Good afternoon. The target today was a Uma2 family endonuclease from Chitinophagaceae, and the sequence shown may have been one domain of a larger protein: MQSLELHKIYTPEEYFRIEEAGALRHEFINGNLIEMSGASRKHHKICKNLLRILESLLTEKGYEVFIENMKVKIEDENQYYYPDIFITKESETEENEYVQFQPELIAEVLSESTRAKDLVDKFIQYRKIKTLDYYLVVEPEKYLVLCNFKKDKEEWDMISYTEPEEIIALPKLNISISMKDIYKK
Against it we had a minibinder of 69 residues, which began as: DREARFRAAQHVLRNHPGVRRRFLRYLGIRNFDGFRSDQHLYLLAYGFEYFVENDPEARALFDRHLRAQ

Predicted starting complex, target first:
Amino acid sequence: MQSLELHKIYTPEEYFRIEEAGALRHEFINGNLIEMSGASRKHHKICKNLLRILESLLTEKGYEVFIENMKVKIEDENQYYYPDIFITKESETEENEYVQFQPELIAEVLSESTRAKDLVDKFIQYRKIKTLDYYLVVEPEKYLVLCNFKKDKEEWDMISYTEPEEIIALPKLNISISMKDIYKK
Amino acid sequence: DREARFRAAQHVLRNHPGVRRRFLRYLGIRNFDGFRSDQHLYLLAYGFEYFVENDPEARALFDRHLRAQ
């Protein structure tokens, strides 16, 4: 087993070898390995709710929903992420068993280990994905969802939802999601 | 003292529209259409501490409000 050194910059090839060795998952950001932490029970419940909601609304519309252990690569960058949940049209799904390139929606459920830098970096990087229309950020400890949505090619707006009775509209996907359903116990 | 830092960030974002606009522009967000309470700013405050390293006015305001708590 090879130790990871602090401040070392890795190549994509080295990254994939470490991931194949399999002990821990990492995001790969400009040559840096970022170890992923375990998820809380609340985080897990919200991810299950989002999976159920999105599959129910989108599978018959020709989308595939991905969770756990599927990477998204930012094209033309050396960056690989593990979003908690994302969707891609079946016609755009990549044959690669481990990496997808064309998500239309990404949802991240925050964990106790989420750092401010990671949140800012993810906002900046996910916007580079040409196919992405929605980026949802979900707080597990209280009713709070940030919906980032693309207005124009490079222009994004944000709406926050804080009440259980609120409905998150996702018009480009022709669906809506209830705040109550996301936080359902 | 994470809570104190979050409160300082929320205060600056709520009460200083110029700083708020620059922060949102830094994130690439043109409009933030849900500002109604400190809860709406809660998630944005996570990123604000990184932003203040790059904006001297924001840093000065953040530090001042943090010390006042």
């Amino acid at each position: 087993m090879q130790s990871l050194e602090l401040h070392k910059i890795y190549t994509p090839e080295e990254y994939f070898r470490i991931e194949e060795a399999g002990a821990l998952r990492h995001e790969f950001i400009n040559g840096n390995l970022i170890e992923m932490s375990g998820a809380s029970r609340k985080h897990h419940k919200i991810c299950k709710n989002l999976l159920r909601i999105l599959e129910s609304l989108l599978t018959e519309k020709g989308y595939e929903v991905f969770i756990e252990n599927m990477k998204v690569k930012i094209e033309d960058e050396n960056q690989y992420y593990y979003p908690d949940i994302f969707i891609t049209k079946e016609s755009e799904t990549e044959e690669n068993e481990y990496v997808q390139f064309q998500p239309e929606l990404i949802a991240e459920v925050l964990s106790e280990s989420t750092r401010a830098k990671d949140l800012v970096d993810k906002f900046i990087q996910y916007r580079k994905i040409k196919t992405l229309d929605y980026y949802l950020v979900v707080e597990p400890e209280k009713y709070l969802v940030l919906c980032n949505f693309k207005k124009d090619k490079e222009e994004w707006d944000m709406i926050s939802y804080t009440e259980p009775e609120e409905i998150i509209a996702l018009p480009k996907l022709n669906i809506s999601i209830s705040m109550k359903d996301i936080y359902k116990k | 003292d994470r809570e104190a830092r979050f409160r300082a960030a929320q205060h600056v974002l709520r009460n200083h529209p110029g700083v708020r606009r620059r922060f949102l522009r830094y994130l690439g967000i043109r409009n933030f259409d849900g500002f109604r309470s400190d809860q709406h700013l809660y998630l944005l405050a996570y990123g604000f501490e990184y932003f203040v390293e790059n904006d001297p006015e924001a840093r000065a305001l953040f530090d001042r409000h943090l010390r006042a708590q």

The site was a mix of surfaces. One part was a target helix carrying A116, L119, V120, F123 and R127, mostly greasy with a positive charge at the far end. Beside it ran target strands with L144 and L146 near one edge, and W156, D157, M158, I159 and S160 along another. The binder met this with its second and third helices and the loop between them. Y26 and L27 leaned on the target's V120, I29 and F32 covered M158, and R30 paired its charge with E155. Along the third helix, L43 sat against L144 and L146.

Everything I report here was computed: a structure prediction model supplied the shapes and its interface score sorted the candidates, with no assay behind any of it. Each candidate was one edit on the current lead.

The first candidate was H40V. H40 sat on the binder's third helix, where it hydrogen-bonded to the target's S160 and rested against S160 and T162. My guess, going by the model, was that H40V strengthened binding, and by a large margin. V40 made only light contact with L144, L146, S160 and T162, and the hydrogen bond was gone. Elsewhere, R30 gained a salt bridge with D157 and F32 reached I159, while Y42 and L44 each lost a contact. Perhaps a small nonpolar side chain simply suited the neighboring leucines better than histidine did. V40 was carried forward into the current lead.

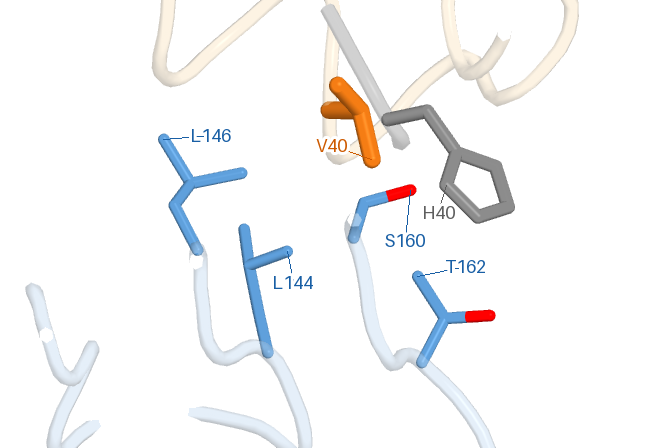
H40V in close-up, with the old side chain gray, the new one orange and the target's L144, L146, S160 and T162 in blue. Only one of the repeated predictions is pictured each time, with dashes for its possible hydrogen bonds; the description keeps to bonds found in a majority of the models.

Next came L27E, at the end of the second helix. L27 lay against the target's V120, and its backbone hydrogen-bonded to R127. Introducing L27E into the binder lowered its predicted affinity for the target, and sharply. The binder settled in a different pose, where E27 formed a salt bridge with R115, touched A116 and hydrogen-bonded through its side chain to the backbone of K117. Those are respectable contacts, but a charged group was probably a poor replacement for leucine beside V120. The lead stayed as it was.

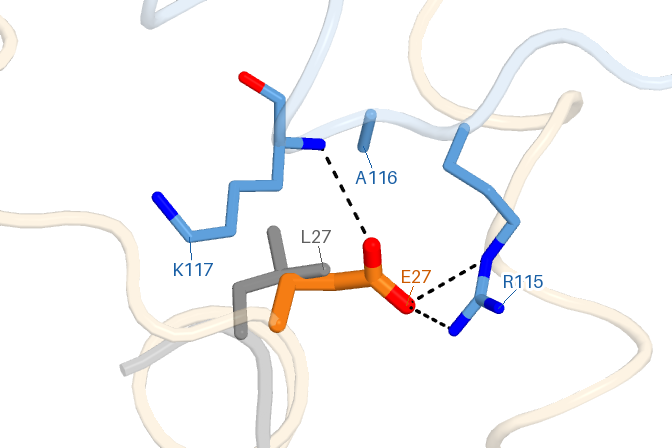
L27E, with the old binder laid onto the new pose and the target's R115, A116 and K117 drawn.

The third candidate was L44Y, on the third helix. L44 had only a glancing contact with the target's L146 and M158. Under L44Y, predicted affinity for the target went down, again by a lot. The model could not place Y44 with any confidence, so there were no new contacts to read. Tyrosine is much larger than leucine and carries a hydroxyl, and my inference is that this spot had little room for it. L44 was kept.

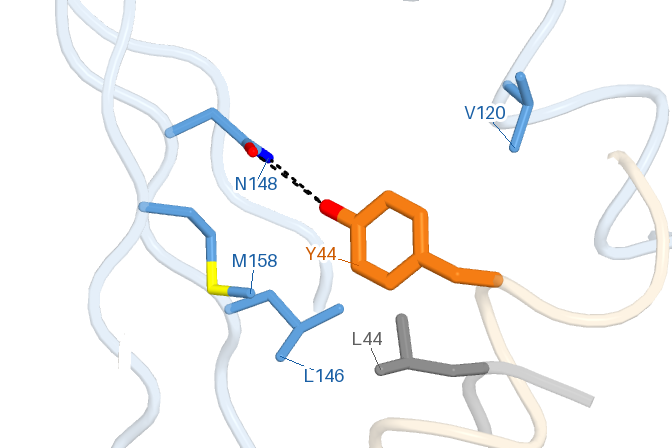
L44Y beside the target's V120, L146, N148 and M158.

Then Q39H, near the start of the third helix, where Q39 rested against the target's K142. Q39H binding outlook, as predicted: likely negative, and strongly so. H39 still rested against K142, and no other contact was reported as changed. The contacts don't explain this one, and I would rather leave it open than invent a story. Q39 remained in the lead.

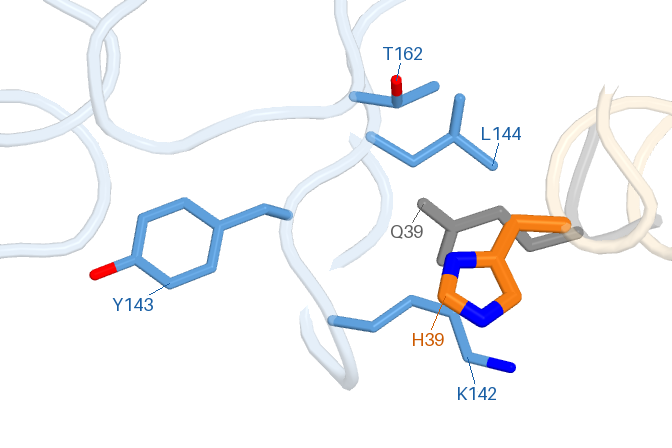
Q39H near the target's K142, Y143, L144 and T162.

Now to the loop, and F32T. F32 covered the target's M158, I159 and S160. Entry for the F32T variant of this binder. Predicted verdict: a badly impaired binder. T32 held no steady contact with the target. F35 moved onto M158, but G28 lost its backbone hydrogen bond to R127, and R30 lost both its backbone pairing with W156 and its salt bridge with D157. Threonine is smaller and more polar than phenylalanine, so it probably could not fill the same space. F32 stayed.

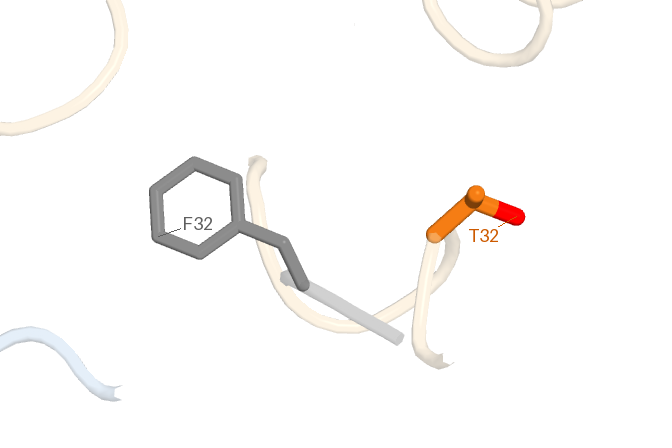
F32T, with the old binder laid onto the new pose and no target residue close enough to be drawn.

The same position came up again with F32M, which gave up the aromatic ring but kept a sizeable nonpolar side chain over M158, I159 and S160. The F32M variant's grip on the target was predicted to be far looser than before. M32 had no reliably modelled position, so its contacts could not be compared. The loss of the flat aromatic ring may have mattered here, since methionine is greasy too. The lead did not change.

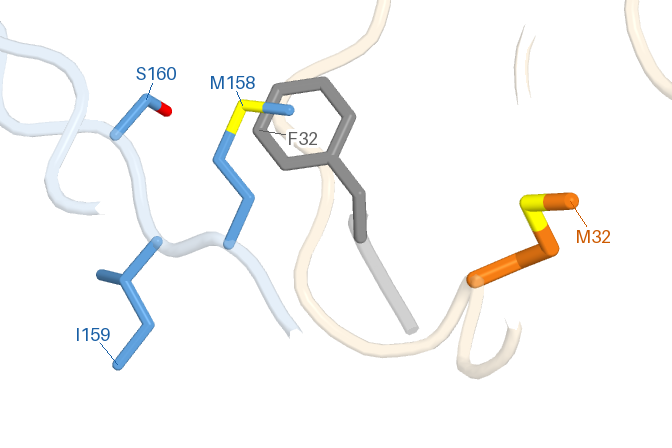
F32M at the target's M158, I159 and S160.

F32L followed, another nonpolar side chain without a ring, set against the same three target residues. My guess from the prediction was that F32L weakened binding, by a large margin. L32 still covered M158, but the contacts with I159 and S160 had gone. Leucine is smaller than phenylalanine, which probably left part of that strand uncovered. F32 was retained.

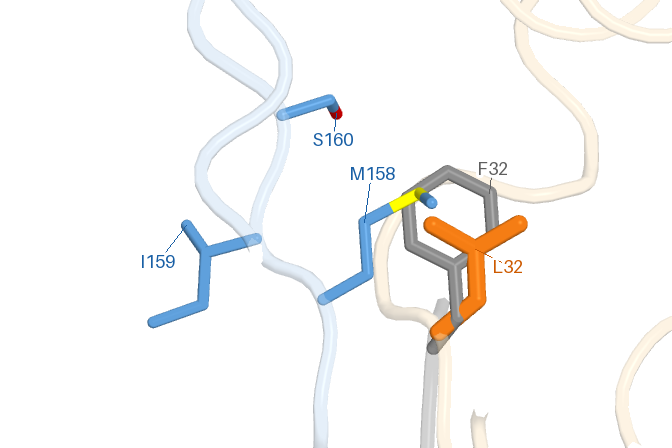
F32L with the target's M158, I159 and S160.

Back on the second helix, the candidate was L27F. In the lead, L27 lay against V120 while its backbone bonded to R127. Introducing L27F into the binder lowered its predicted affinity for the target, and the drop was large. F27 could not be placed confidently, so the reason is uncertain. Phenylalanine is as greasy as leucine but bulkier, so size is the likelier problem. L27 stayed put.

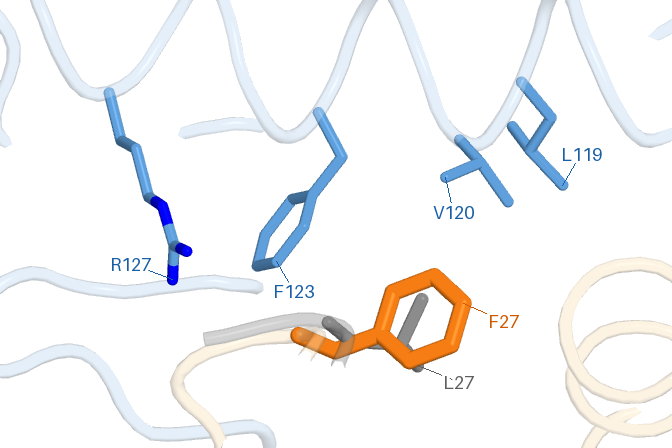
L27F among the target's L119, V120, F123 and R127.

The next edit was G28S, where the second helix gave way to the loop. G28 had no side chain to offer, but its backbone hydrogen-bonded to the target's R127. Under G28S, predicted affinity for the target went down steeply. S28 now hydrogen-bonded to R127 through its side chain and rested against it, while R30 lost its salt bridge with D157. So a contact with R127 survived in another form. Serine's added bulk may have disturbed a tight spot, though the contacts alone don't prove that. The lead kept G28.

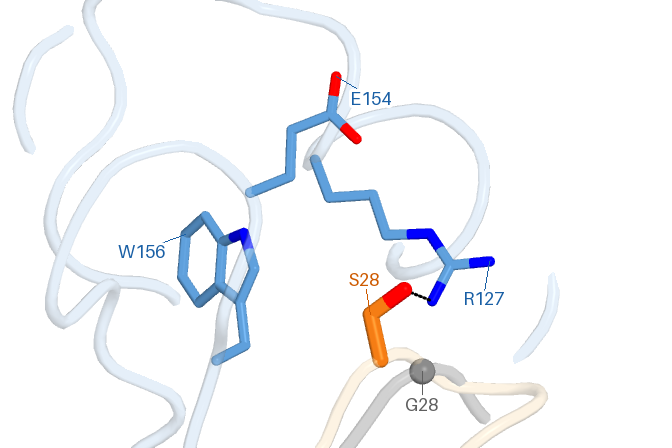
G28S, with the target's R127, E154 and W156 drawn.

Y26T sat one turn back on the second helix. Y26 laid its side chain over the target's V120. Y26T binding outlook, on the model's reading: likely negative, by a wide margin. T26 had only slight contact with I124 and R127, and G28's backbone hydrogen bond to R127 was lost as well. Threonine is far smaller and has no ring, so it probably left V120 exposed. Y26 was kept.

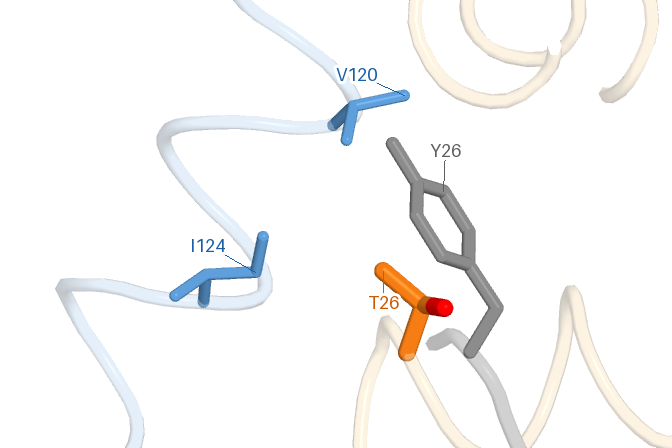
Y26T next to the target's V120 and I124.

On the third helix, the edit was L43Q. L43 sat in a greasy pocket of target residues, touching L110, L119, L144 and L146. Entry for the L43Q variant of this binder. Predicted verdict: a severely impaired binder. Q43 kept L110, L144 and L146 but lost L119. Glutamine is similar in size to leucine but polar, and a polar group among four leucines was likely a poor match. L43 remained.

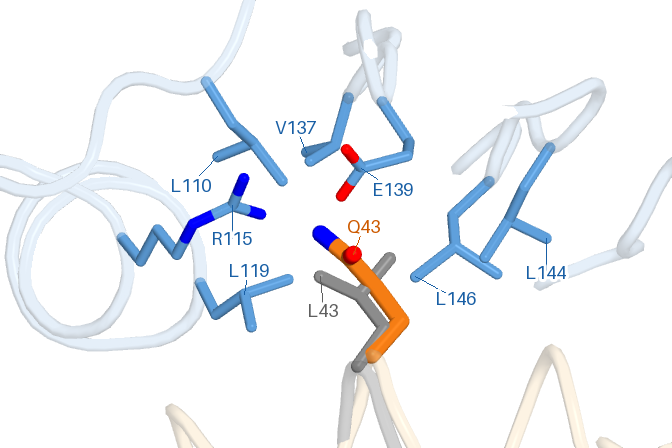
L43Q surrounded by the target's L110, R115, L119, V137, E139, L144 and L146.

I29T brought us back to the loop. I29 bridged the target's helix and strand, touching F123 on one side and D157 and M158 on the other. The I29T variant's grip on the target was predicted to be much looser than before. T29 held on to D157 and M158 but lost F123, and R30's salt bridge with D157 disappeared. Threonine is more polar than isoleucine, which probably suited F123 less well. The lead was unchanged.

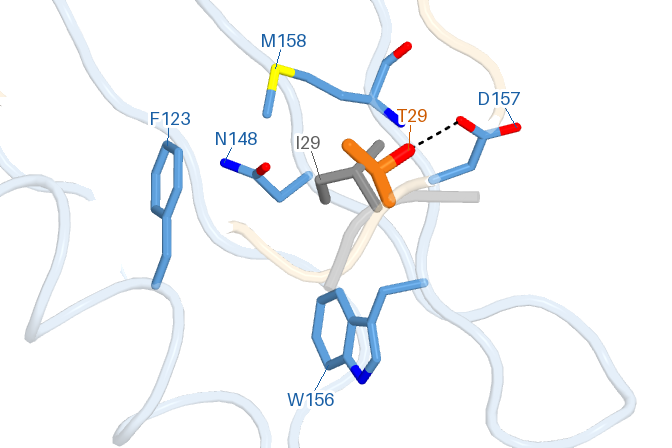
I29T by the target's F123, N148, W156, D157 and M158.

F32 returned with F32Y, which kept the aromatic ring and added a hydroxyl, over the same M158, I159 and S160. My guess, following the prediction, was that F32Y weakened binding, and heavily. Y32 touched only M158, and R30 lost its salt bridge with D157. Since the ring was still there, the extra polar group is the likely culprit. Phenylalanine stayed at this position.

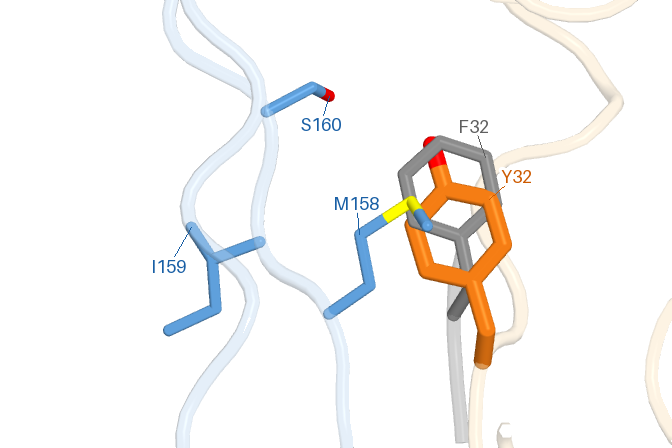
F32Y over the target's M158, I159 and S160.

L43Y revisited the leucine pocket on the third helix, where L43 touched L110, L119, L144 and L146. Introducing L43Y into the binder lowered its predicted affinity for the target, once more by a large amount. Y43 kept L110 and L144 but lost L119 and L146, and F32 let go of I159. Tyrosine is bulkier than leucine and partly polar, so it probably fitted the pocket poorly. L43 was kept.

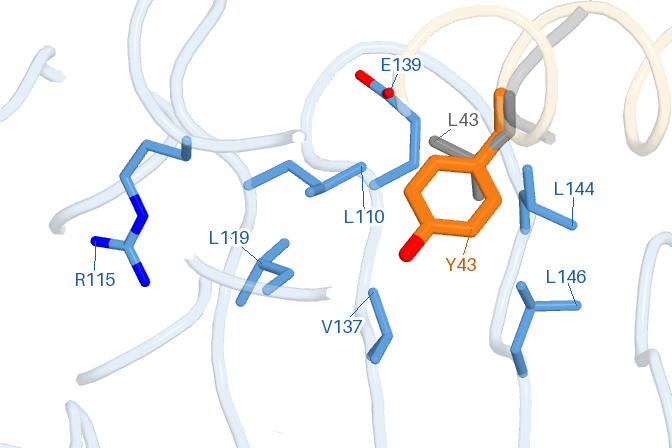
L43Y within the target's L110, R115, L119, V137, E139, L144 and L146.

R2N moved to the first helix, at the edge of the interface, where R2 formed a salt bridge with the target's E112. Under R2N, predicted affinity for the target went down, a clear drop but not among the steep ones. N2 made no steady contact, and G28's backbone hydrogen bond to R127 was lost too. Asparagine carries no charge, so it could not replace the salt bridge, which is probably the main cost. R2 stayed in the lead.

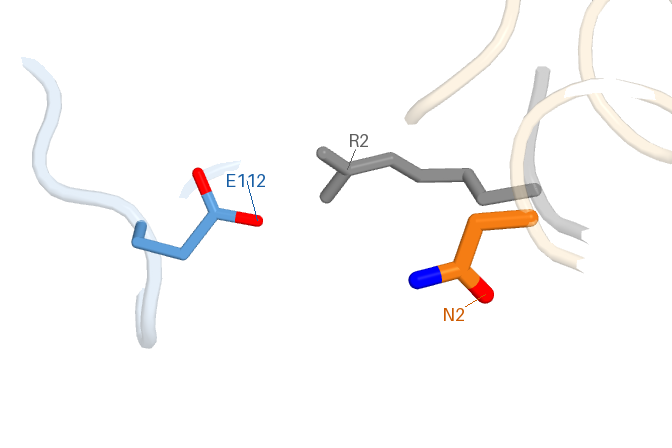
R2N facing the target's E112.

The next candidate was N31R, in the loop. N31 hydrogen-bonded to the target's D157 through both backbone and side chain, rested against it, and paired backbone to backbone with M158. N31R binding outlook, as computed: likely positive, a clear gain though not a dramatic one. R31 kept both backbone links but lost the side-chain contacts with D157. I29 gained N148, and Y50 lost V120. A positive charge near the acidic D157 may have helped, but no salt bridge appeared, so that is tentative. R31 joined V40 in the current lead.

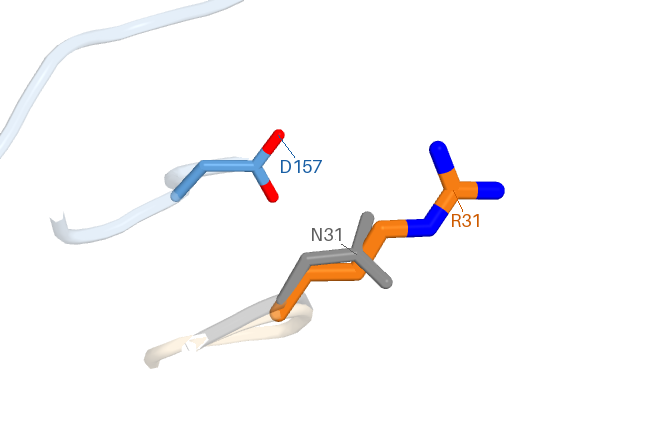
N31R at the target's D157.

With both edits in place, the candidate was D33V. D33, further along the loop, had no steady contact with the target. Entry for the D33V variant of this binder. Predicted verdict: a heavily impaired binder. Oddly, V33 gained contacts: backbone pairing with M158 and S160, and a touch on I159. G34's backbone also bonded to S160. But I29 lost N148, F32 lost I159, and Q39's side chain lost its hydrogen bond to the backbone of Y143. The new contacts probably came at the expense of better ones. D33 was retained.

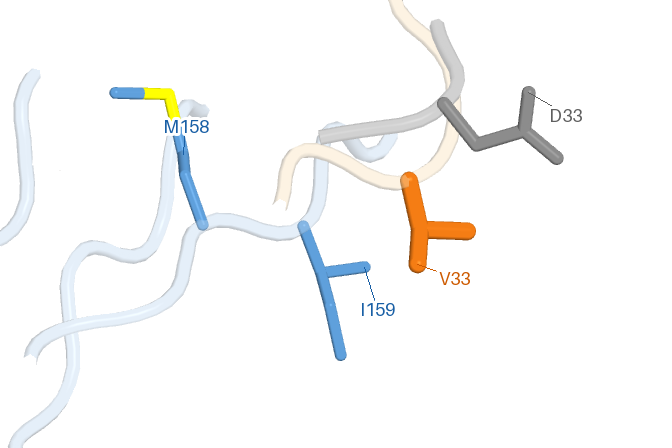
D33V near the target's M158 and I159.

Then came S37P, just ahead of the third helix, where S37 only grazed the target's T162. The S37P variant's grip on the target was predicted to be far looser than before. P37 could not be positioned reliably, so the contacts say little. Proline's ring makes the backbone stiffer, which may have upset the lead-in to the helix. S37 stayed.

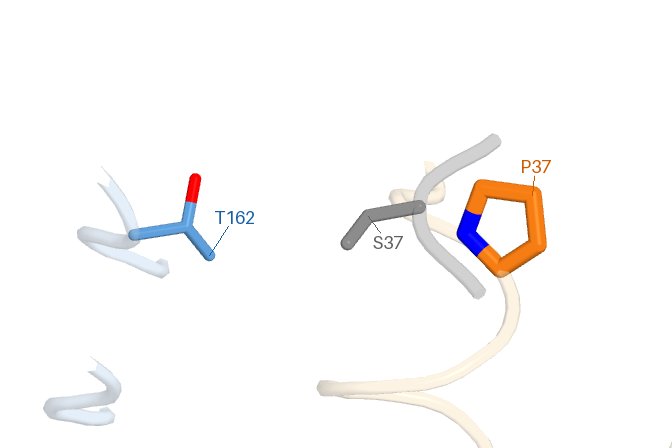
S37P by the target's T162.

That left the lead with H40V and N31R as the best design overall, predicted to be far better than the start: DREARFRAAQHVLRNHPGVRRRFLRYLGIRRFDGFRSDQVLYLLAYGFEYFVENDPEARALFDRHLRAQ

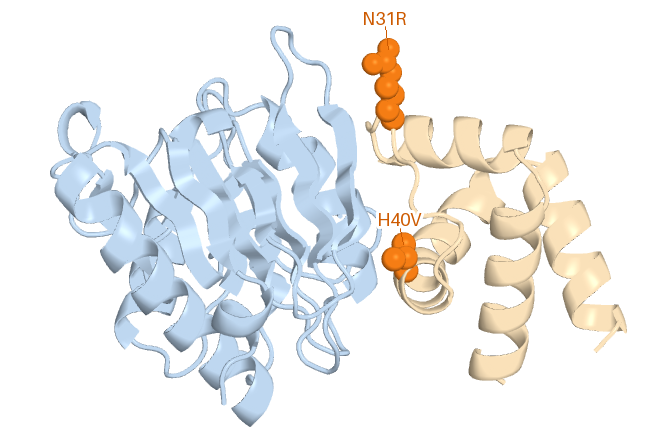
The whole final complex, with the target pale blue, the binder pale orange and the side chains changed from the start, V40 and R31, as orange spheres.

So what did this target want, as far as the predictions go? They favored a greasy core with a precise fit. At 32, phenylalanine beat threonine, methionine, leucine and tyrosine, so the strand at M158 to S160 called for an aromatic ring with no polar group on it. At 43, leucine suited the pocket of L110, L119, L144 and L146, and neither a polar nor a bulkier side chain did. At 27, leucine beside V120 was better than either a charge or a larger ring. Tyrosine at 26 and isoleucine at 29 each outdid a threonine, and leucine at 44 outdid a tyrosine.

Around that core, charge and backbone mattered. The predictions favored a positive residue at 2, facing E112, and arginine at 31, near D157. R30, never edited itself, made salt bridges with the target's acidic residues and is worth keeping. Glycine at 28 was favored where the backbone met R127, and valine at 40 was favored over histidine, even without a hydrogen bond.

What to avoid is polar or oversized side chains in the greasy pockets, and changes to the loop at 33 and 37, where valine and proline were predicted to cost a great deal. Keep glutamine at 39 too, at least over histidine, though I can't tell you why. And don't simply count contacts: V40 lost a hydrogen bond and was favored, while V33 gained several contacts and was not.